The surface this binder covers is a stretch of exposed strands and neighbouring loops, both hydrophobic and charged, on the molybdopterin synthase sulfur carrier subunit from Terriglobales. The binder, a 92-residue miniprotein, lays two helices across it.

Target: MRVNVLYFGTLKDLFALPHEPLDVPDGATVETTLSLLRARTSKQSEVWRALAVAVNREYAGPATVLHEGDEVALLPPVSGGTQGRCER

Starting binder: QENTIEEEFEEAFRIFIRVAIRKAHEKHGGDPEEVYREAKRQAYSWARLELRYDYEKAGVPPEEIEERIEEFIENVDKQFKESFREFLKENQ

Predicted structure:
């Protein structure tokens, strides 16, 4: 099945896209979807632990089951942009 | 008749409001004033970051970005208060 992922904040930089369609297994949950997206990157383990997720514009927990065509919005924790310690 | 960056952004802000209120309520459920303050802080922090990104991508001069952000925040304060009032009605 296909869902639409919306990236906010630093996630737009990490994925280089504001949104994209994503193919997931039938019956996938929010948690399963996040695992697939995390596997696409080799970094940023902390952002994945603190995300807030909305499904079809409503706050959703990790066990929420997704359906064809759902909108999945990812809202990272509010942290500053560039971090000086990391960019040397 | 043109859509502004701010008009296109309002849909994202509605998501920020709904998520921020629910998260704050889960944390502070017995204190409406604390829920209001934390939810507002969170929603406006998300809004500032996203607007800055959108203005920078659109080529808005850096000097104007902060002014436009502050104007947006002032203009949506009523919307945030109304959304919070609706949340309270549903959770009586």

All structures and binding outcomes here are computational estimates, and none has been measured. Each variant is compared with the parent sequence, the best design up to that point. Mutations are always in the binder, and the residues they are said to contact belong to the target.

Q: In the first helix, Arg18 forms a salt bridge with target Glu58; in the second, Leu49 grazes Val78. What does Arg18→Pro/Leu49→Phe do?

A: Predicted affinity falls, and the parent sequence stays. The complex cannot be modelled reliably, so new contacts are unknown. Proline lacks a backbone NH and may disrupt the helix.

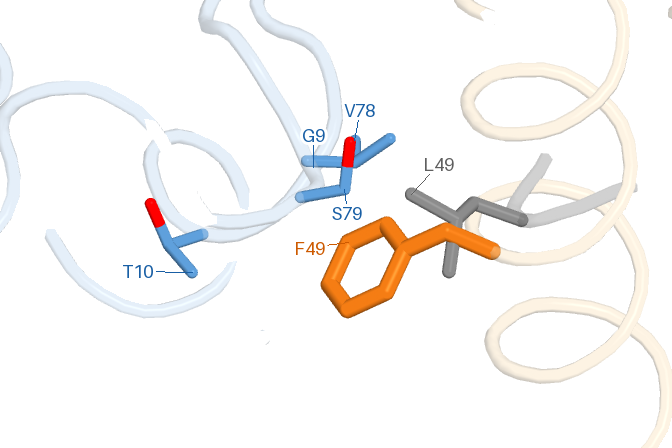
Leu49→Phe, with the old side chain gray, the new one orange, and target Gly9, Thr10, Val78 and Ser79 blue. Each close-up shows one of several predicted models, with close polar atoms joined by dashes; the text counts only contacts that most of the models share.

Q: On the second helix, Trp46 rests against target Leu75 and Val78 and hydrogen-bonds to the Pro76 backbone, while Tyr53 leans on Lys12 and Asp54 brushes it. How does Trp46→Phe/Tyr53→Arg/Asp54→Gln fare?

A: It is predicted to be strongly deleterious and is dropped. Again no dependable arrangement emerges. Phenylalanine cannot donate tryptophan's hydrogen bond, and added positive charge may repel target Lys12.

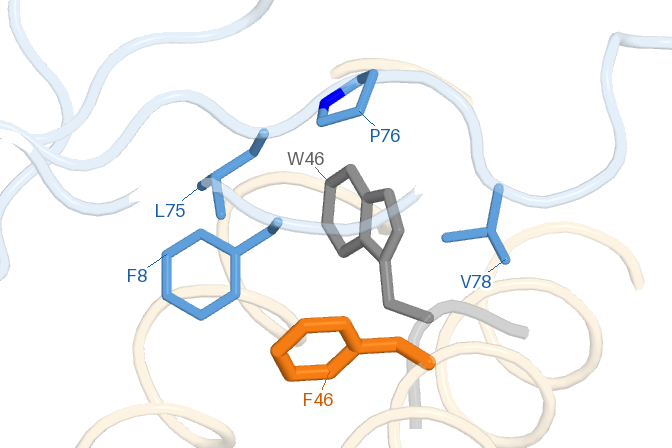
Trp46→Phe beside target Phe8, Leu75, Pro76 and Val78.

Q: Arg14 and Ile21, in the first helix, make no lasting target contact. What follows from Arg14→Glu/Ile21→Leu?

A: Predicted affinity rises, and this becomes the parent sequence. Glu14 just reaches target Arg57, while Leu21 stays out of contact. Replacing a positive charge with a negative one near that arginine is a plausible reason.

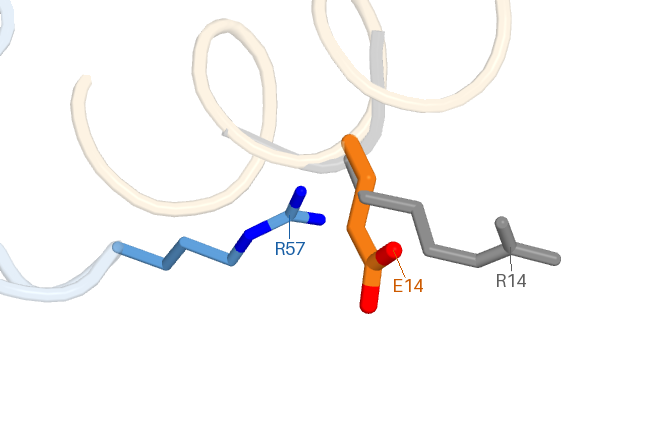
Arg14→Glu near target Arg57.

Q: Arg18 now bonds to the target's Arg57 backbone as well as Glu58. Tyr53 lies against Lys12 and Asp13, and Asp54 pairs with Lys12. What about Arg18→Asn/Tyr53→Glu/Asp54→Trp?

A: The set is predicted to be neutral and is not kept. Asn18 retains the backbone hydrogen bond, and Glu53 takes over the Lys12 salt bridge, with Trp54 hardly touching. Binder Ile15 gains Leu75, but binder Lys57 comes near the like-charged Lys12. Gains and losses may cancel.

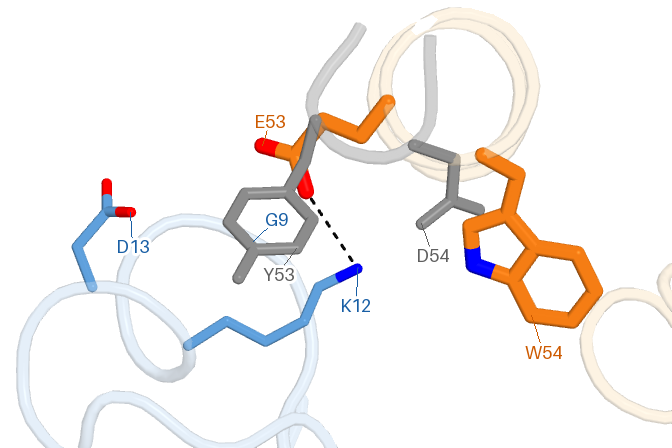
Tyr53→Glu/Asp54→Trp with target Gly9, Lys12 and Asp13.

Q: Lys23, in the first helix, lies against target Tyr59, and Trp46 contacts Ala52, Leu75, Pro76 and Val78. How does Lys23→Leu/Trp46→Phe compare?

A: It is expected to hurt, so the parent sequence stands. Leu23 still meets Tyr59, but Phe46 contacts only Phe8 and Val78, without the hydrogen bond. Binder Phe16 shifts from Phe8 to Val78, and binder Ser45 loses Val78, suggesting unsettled central packing.

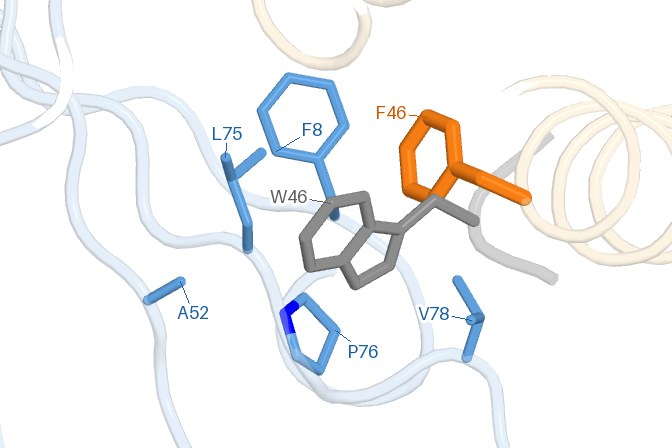
Trp46→Phe among target Phe8, Ala52, Leu75, Pro76 and Val78.

Q: Along the first helix, Glu7 and Glu10 have no steady partner and Glu26 skims target Tyr59. What does Glu7→Arg/Glu10→Arg/Glu26→Met bring?

A: It is predicted to be beneficial and is carried forward. Met26 settles against Tyr59, whose ring probably suits a flexible nonpolar chain better than a carboxylate. The arginines make no steady contact but alter the binder's charge, so credit cannot be assigned.

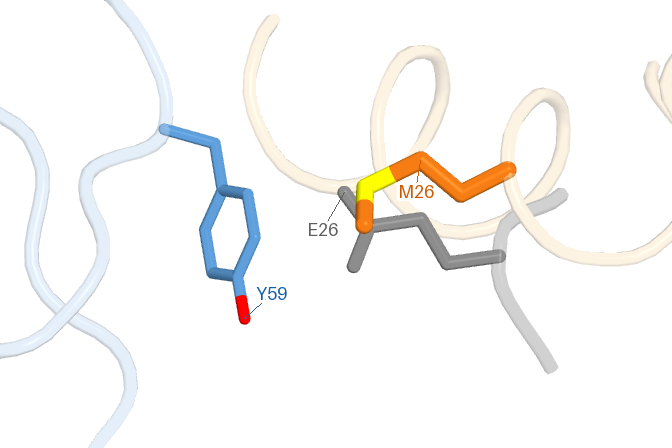
Glu26→Met beside target Tyr59.

Q: Glu11 lightly touches target Arg57, Met26 covers Tyr59, and Gln42, on the second helix, grazes Val78. What happens with Glu11→Trp/Met26→Leu/Gln42→Asn?

A: Predicted affinity falls, and the variant is set aside. Trp11 only brushes Leu6, Arg57 and Glu71. Leu26 and Asn42 keep their predecessors' contacts, while binder Leu49 loses Val78. Giving up an acid near Arg57 for a poorly packed ring may be the cost.

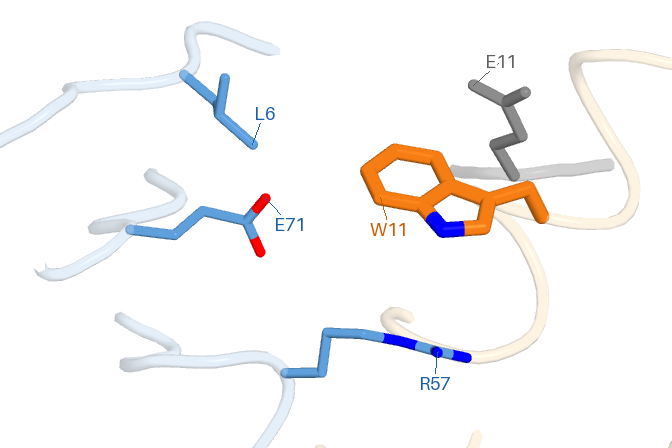
Glu11→Trp near target Leu6, Arg57 and Glu71.

Q: Arg18 engages target Arg57 and Glu58, Lys23 rests on Tyr59, and Gln42 skims Val78. What is the effect of Arg18→Asn/Lys23→Leu/Gln42→Leu?

A: The combination is expected to help and becomes the parent sequence. Asn18 holds the Arg57 backbone without the Glu58 salt bridge, and the leucines keep the old contacts. Binder Glu14 gains a salt bridge with Arg57, and Trp46 packs against Pro76. Removing the binder's arginine may free Arg57 to pair with Glu14, though no mutation is isolated.

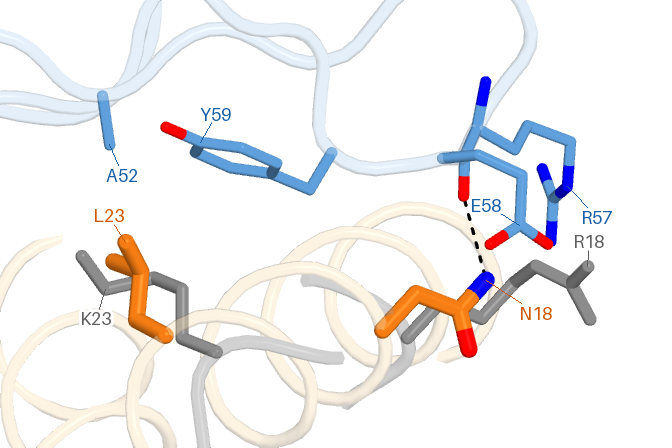
Arg18→Asn/Lys23→Leu with target Ala52, Arg57, Glu58 and Tyr59.

Q: Gln1, at the binder's tip, has no lasting contact, and Arg22 in the first helix lies along target Tyr59. What does Gln1→Gly/Arg22→Ala do?

A: Predicted affinity is essentially unchanged, and the parent sequence remains. Gly1 finds no partner and Ala22 still meets Tyr59, so a long side chain seems unnecessary there.

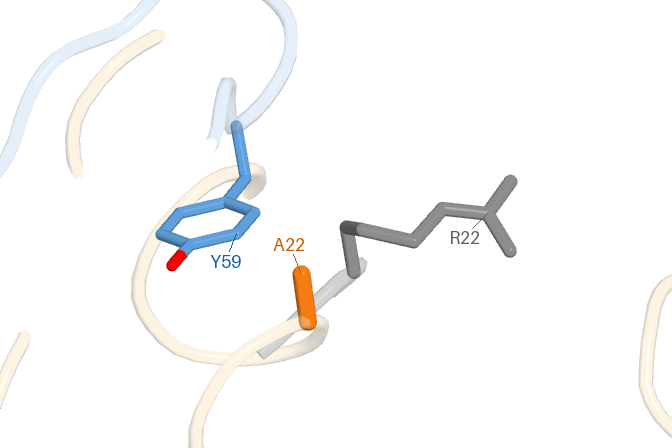
Arg22→Ala beside target Tyr59.

Q: Ala12, in the first helix, sits against target Phe8, Glu14 pairs with Arg57, and Leu42 grazes Val78. How does Ala12→Gln/Glu14→Leu/Leu42→Phe fare?

A: It is predicted to be deleterious and is discarded. Gln12 keeps Phe8 and Phe42 packs more fully against Val78, but Leu14 scarcely reaches Arg57 and binder Trp46 stops packing against Pro76. The lost salt bridge is a likely contributor.

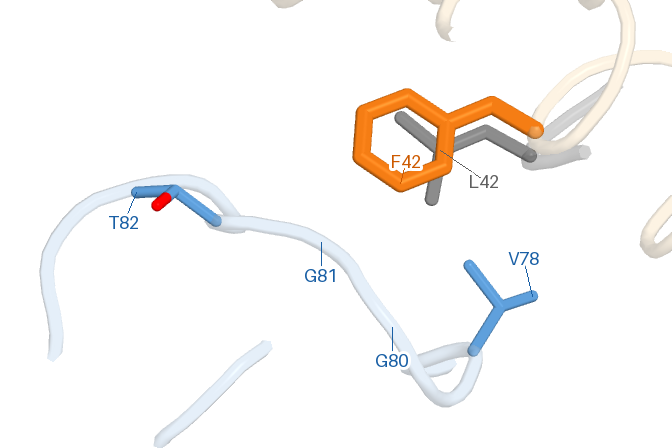
Leu42→Phe with target Val78, Gly80, Gly81 and Thr82.

Q: Phe9, in the first helix, makes no steady target contact, and Arg22 lies along Tyr59. What comes of Phe9→Gly/Arg22→Ala?

A: Predicted affinity rises, and both mutations are kept. Ala22 meets Tyr59, while Gly9 stays clear of the target. The earlier neutral result with Ala22 hints that Gly9 matters, but the contacts do not explain the gain.

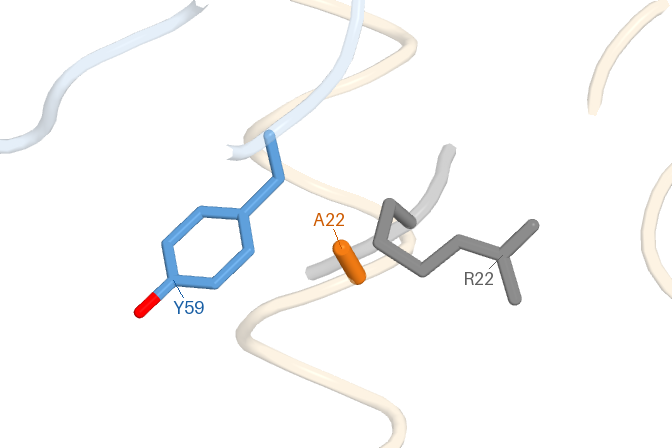
Arg22→Ala against target Tyr59.

Q: His28, in the first helix, is away from the interface, while Trp46 contacts target Ala52, Leu75, Pro76 and Val78. What about His28→Tyr/Trp46→Phe?

A: The pair is predicted to be neutral and is not adopted. Tyr28 has no partner, and Phe46 keeps Leu75 and Val78 without the hydrogen bond. Binder Val19 loses Ala54, but binder Leu49 now packs against Pro76, perhaps compensating. Tryptophan thus appears replaceable in some settings.

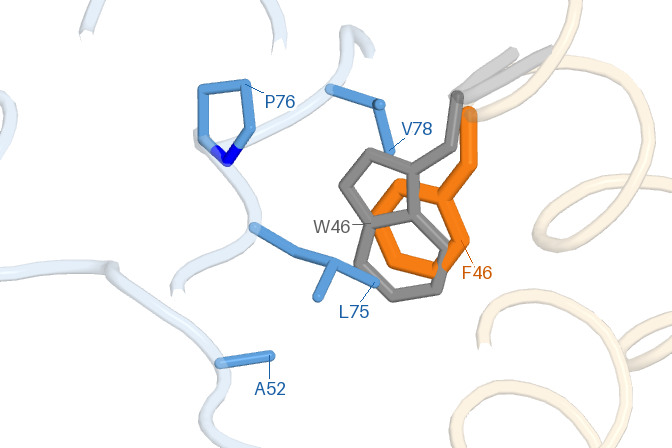
Trp46→Phe with target Ala52, Leu75, Pro76 and Val78.

Q: On the second helix, Ser45 touches target Val78. Glu50 packs against Phe8, hydrogen-bonds to the Gly9 backbone and pairs with Lys12. What does Ser45→Val/Glu50→Trp do?

A: Predicted affinity falls sharply, and the parent sequence holds. Val45 keeps Val78 and Trp50 lies against Phe8 and Lys12, but both polar links vanish, as does binder Glu11's backbone hydrogen bond to Arg57. Bulk probably cannot replace a carboxylate serving two partners.

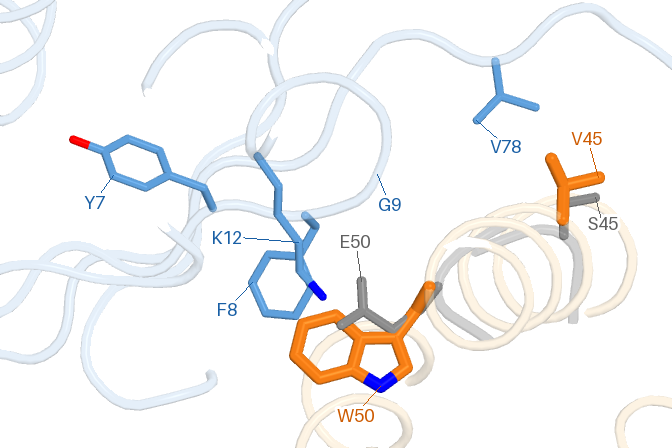
Ser45→Val/Glu50→Trp with target Tyr7, Phe8, Gly9, Lys12 and Val78.

Q: Ala22 meets target Tyr59, and Trp46 spans Ala52, Leu75, Pro76 and Val78. How does Ala22→Val/Trp46→Leu compare?

A: It is expected to hurt and is left behind. Val22 retains Tyr59, while Leu46 loses Ala52 and the Pro76 hydrogen bond. Binder Leu49 gains Pro76, but Glu11 loses its bond to Arg57. Leucine may underfill the site, and valine is a poorer helix former than alanine.

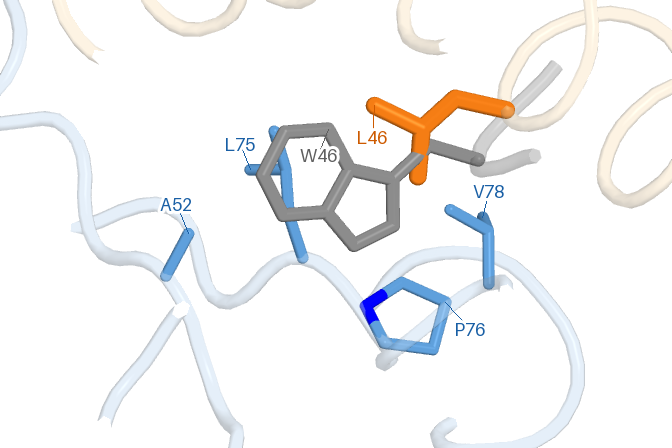
Trp46→Leu among target Ala52, Leu75, Pro76 and Val78.

Q: Ala22 and Leu23 both touch target Tyr59, and Glu50 engages Phe8, Gly9 and Lys12. What follows from Ala22→Trp/Leu23→Tyr/Glu50→Asp?

A: The set is predicted to be deleterious and is dropped. Trp22 contacts Tyr59 but Tyr23 does not. Asp50 preserves both polar links, yet hydrogen bonds from binder Glu11 to Arg57 and binder Tyr53 to Asp13 disappear. Bulkier rings or the shorter acid may shift the helices.

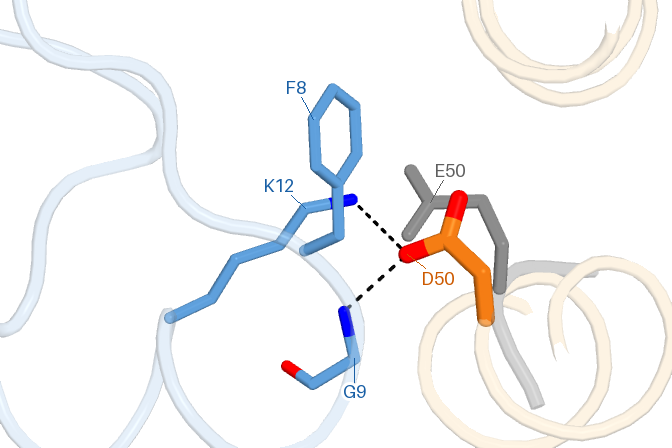
Glu50→Asp with target Phe8, Gly9 and Lys12.

Q: On the second helix, Pro32 has no target contact, Arg41 grazes Val78 and Gly80, and Leu49 brushes Gly9, Pro76, Pro77 and Val78. What does Pro32→Leu/Arg41→Ala/Leu49→Asp bring?

A: Predicted affinity holds about level, and the parent sequence is retained. Leu32 and Ala41 have no partners. Asp49 hydrogen-bonds to target Ser79, including its backbone, while binder Trp46 stops packing against Pro76, possibly an even trade.

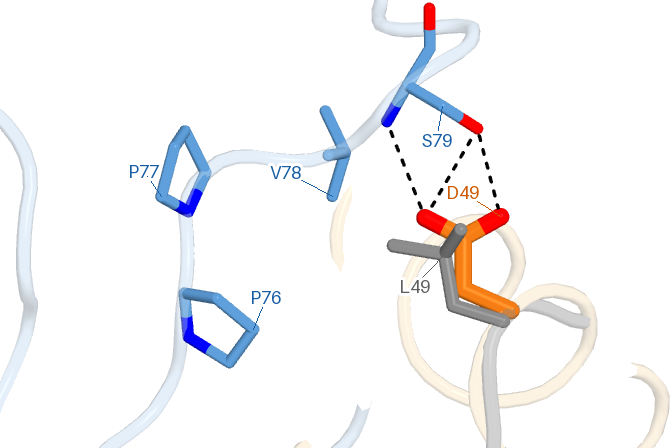
Leu49→Asp beside target Pro76, Pro77, Val78 and Ser79.

The best design is the variant that added Phe9→Gly/Arg22→Ala to the earlier retained mutations. Its interface is modelled with confidence, and its predicted affinity is far above that of the starting binder.

Final binder: QENTIEREGREAFEIFINVALALAHMKHGGDPEEVYREAKRLAYSWARLELRYDYEKAGVPPEEIEERIEEFIENVDKQFKESFREFLKENQ

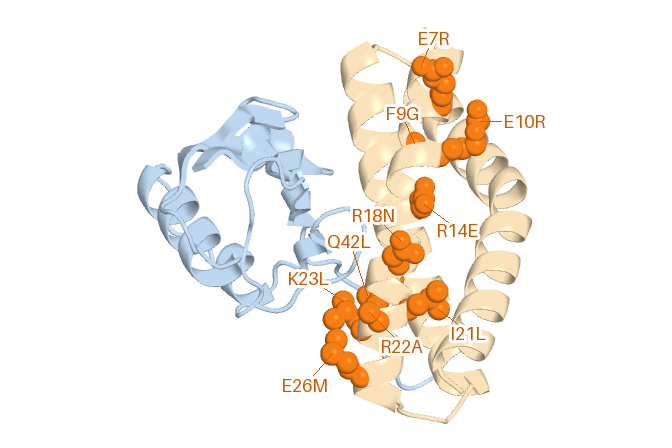
The final complex, with the target pale blue, the binder pale orange and side chains that differ from the start as orange spheres.

The predictions favor a nonpolar centre with charged flanks. Binder Ala12, Ile15, Phe16 and Val19 cover the target patch around Phe8 and Leu75, although only position 12 was varied. At binder position 46, tryptophan is the safest choice, reaching from Ala52 to Val78 and bonding to the Pro76 backbone; phenylalanine was tolerated in just one setting. Target Tyr59 is served by nonpolar Ala22, Leu23 and Met26.

On one flank, target Arg57 suits binder Glu11 and Glu14, with Asn18 bonding to its backbone. On the other, target Gly9 and Lys12 suit Glu50, supported by Tyr53 and Asp54. Since every variant combined mutations, individual roles remain inferences. With that caution, the predictions argue against replacing the acids at 11, 14 or 50 with hydrophobic residues, adding positive charge near target Lys12, crowding target Tyr59 with large rings, or putting proline within the first helix.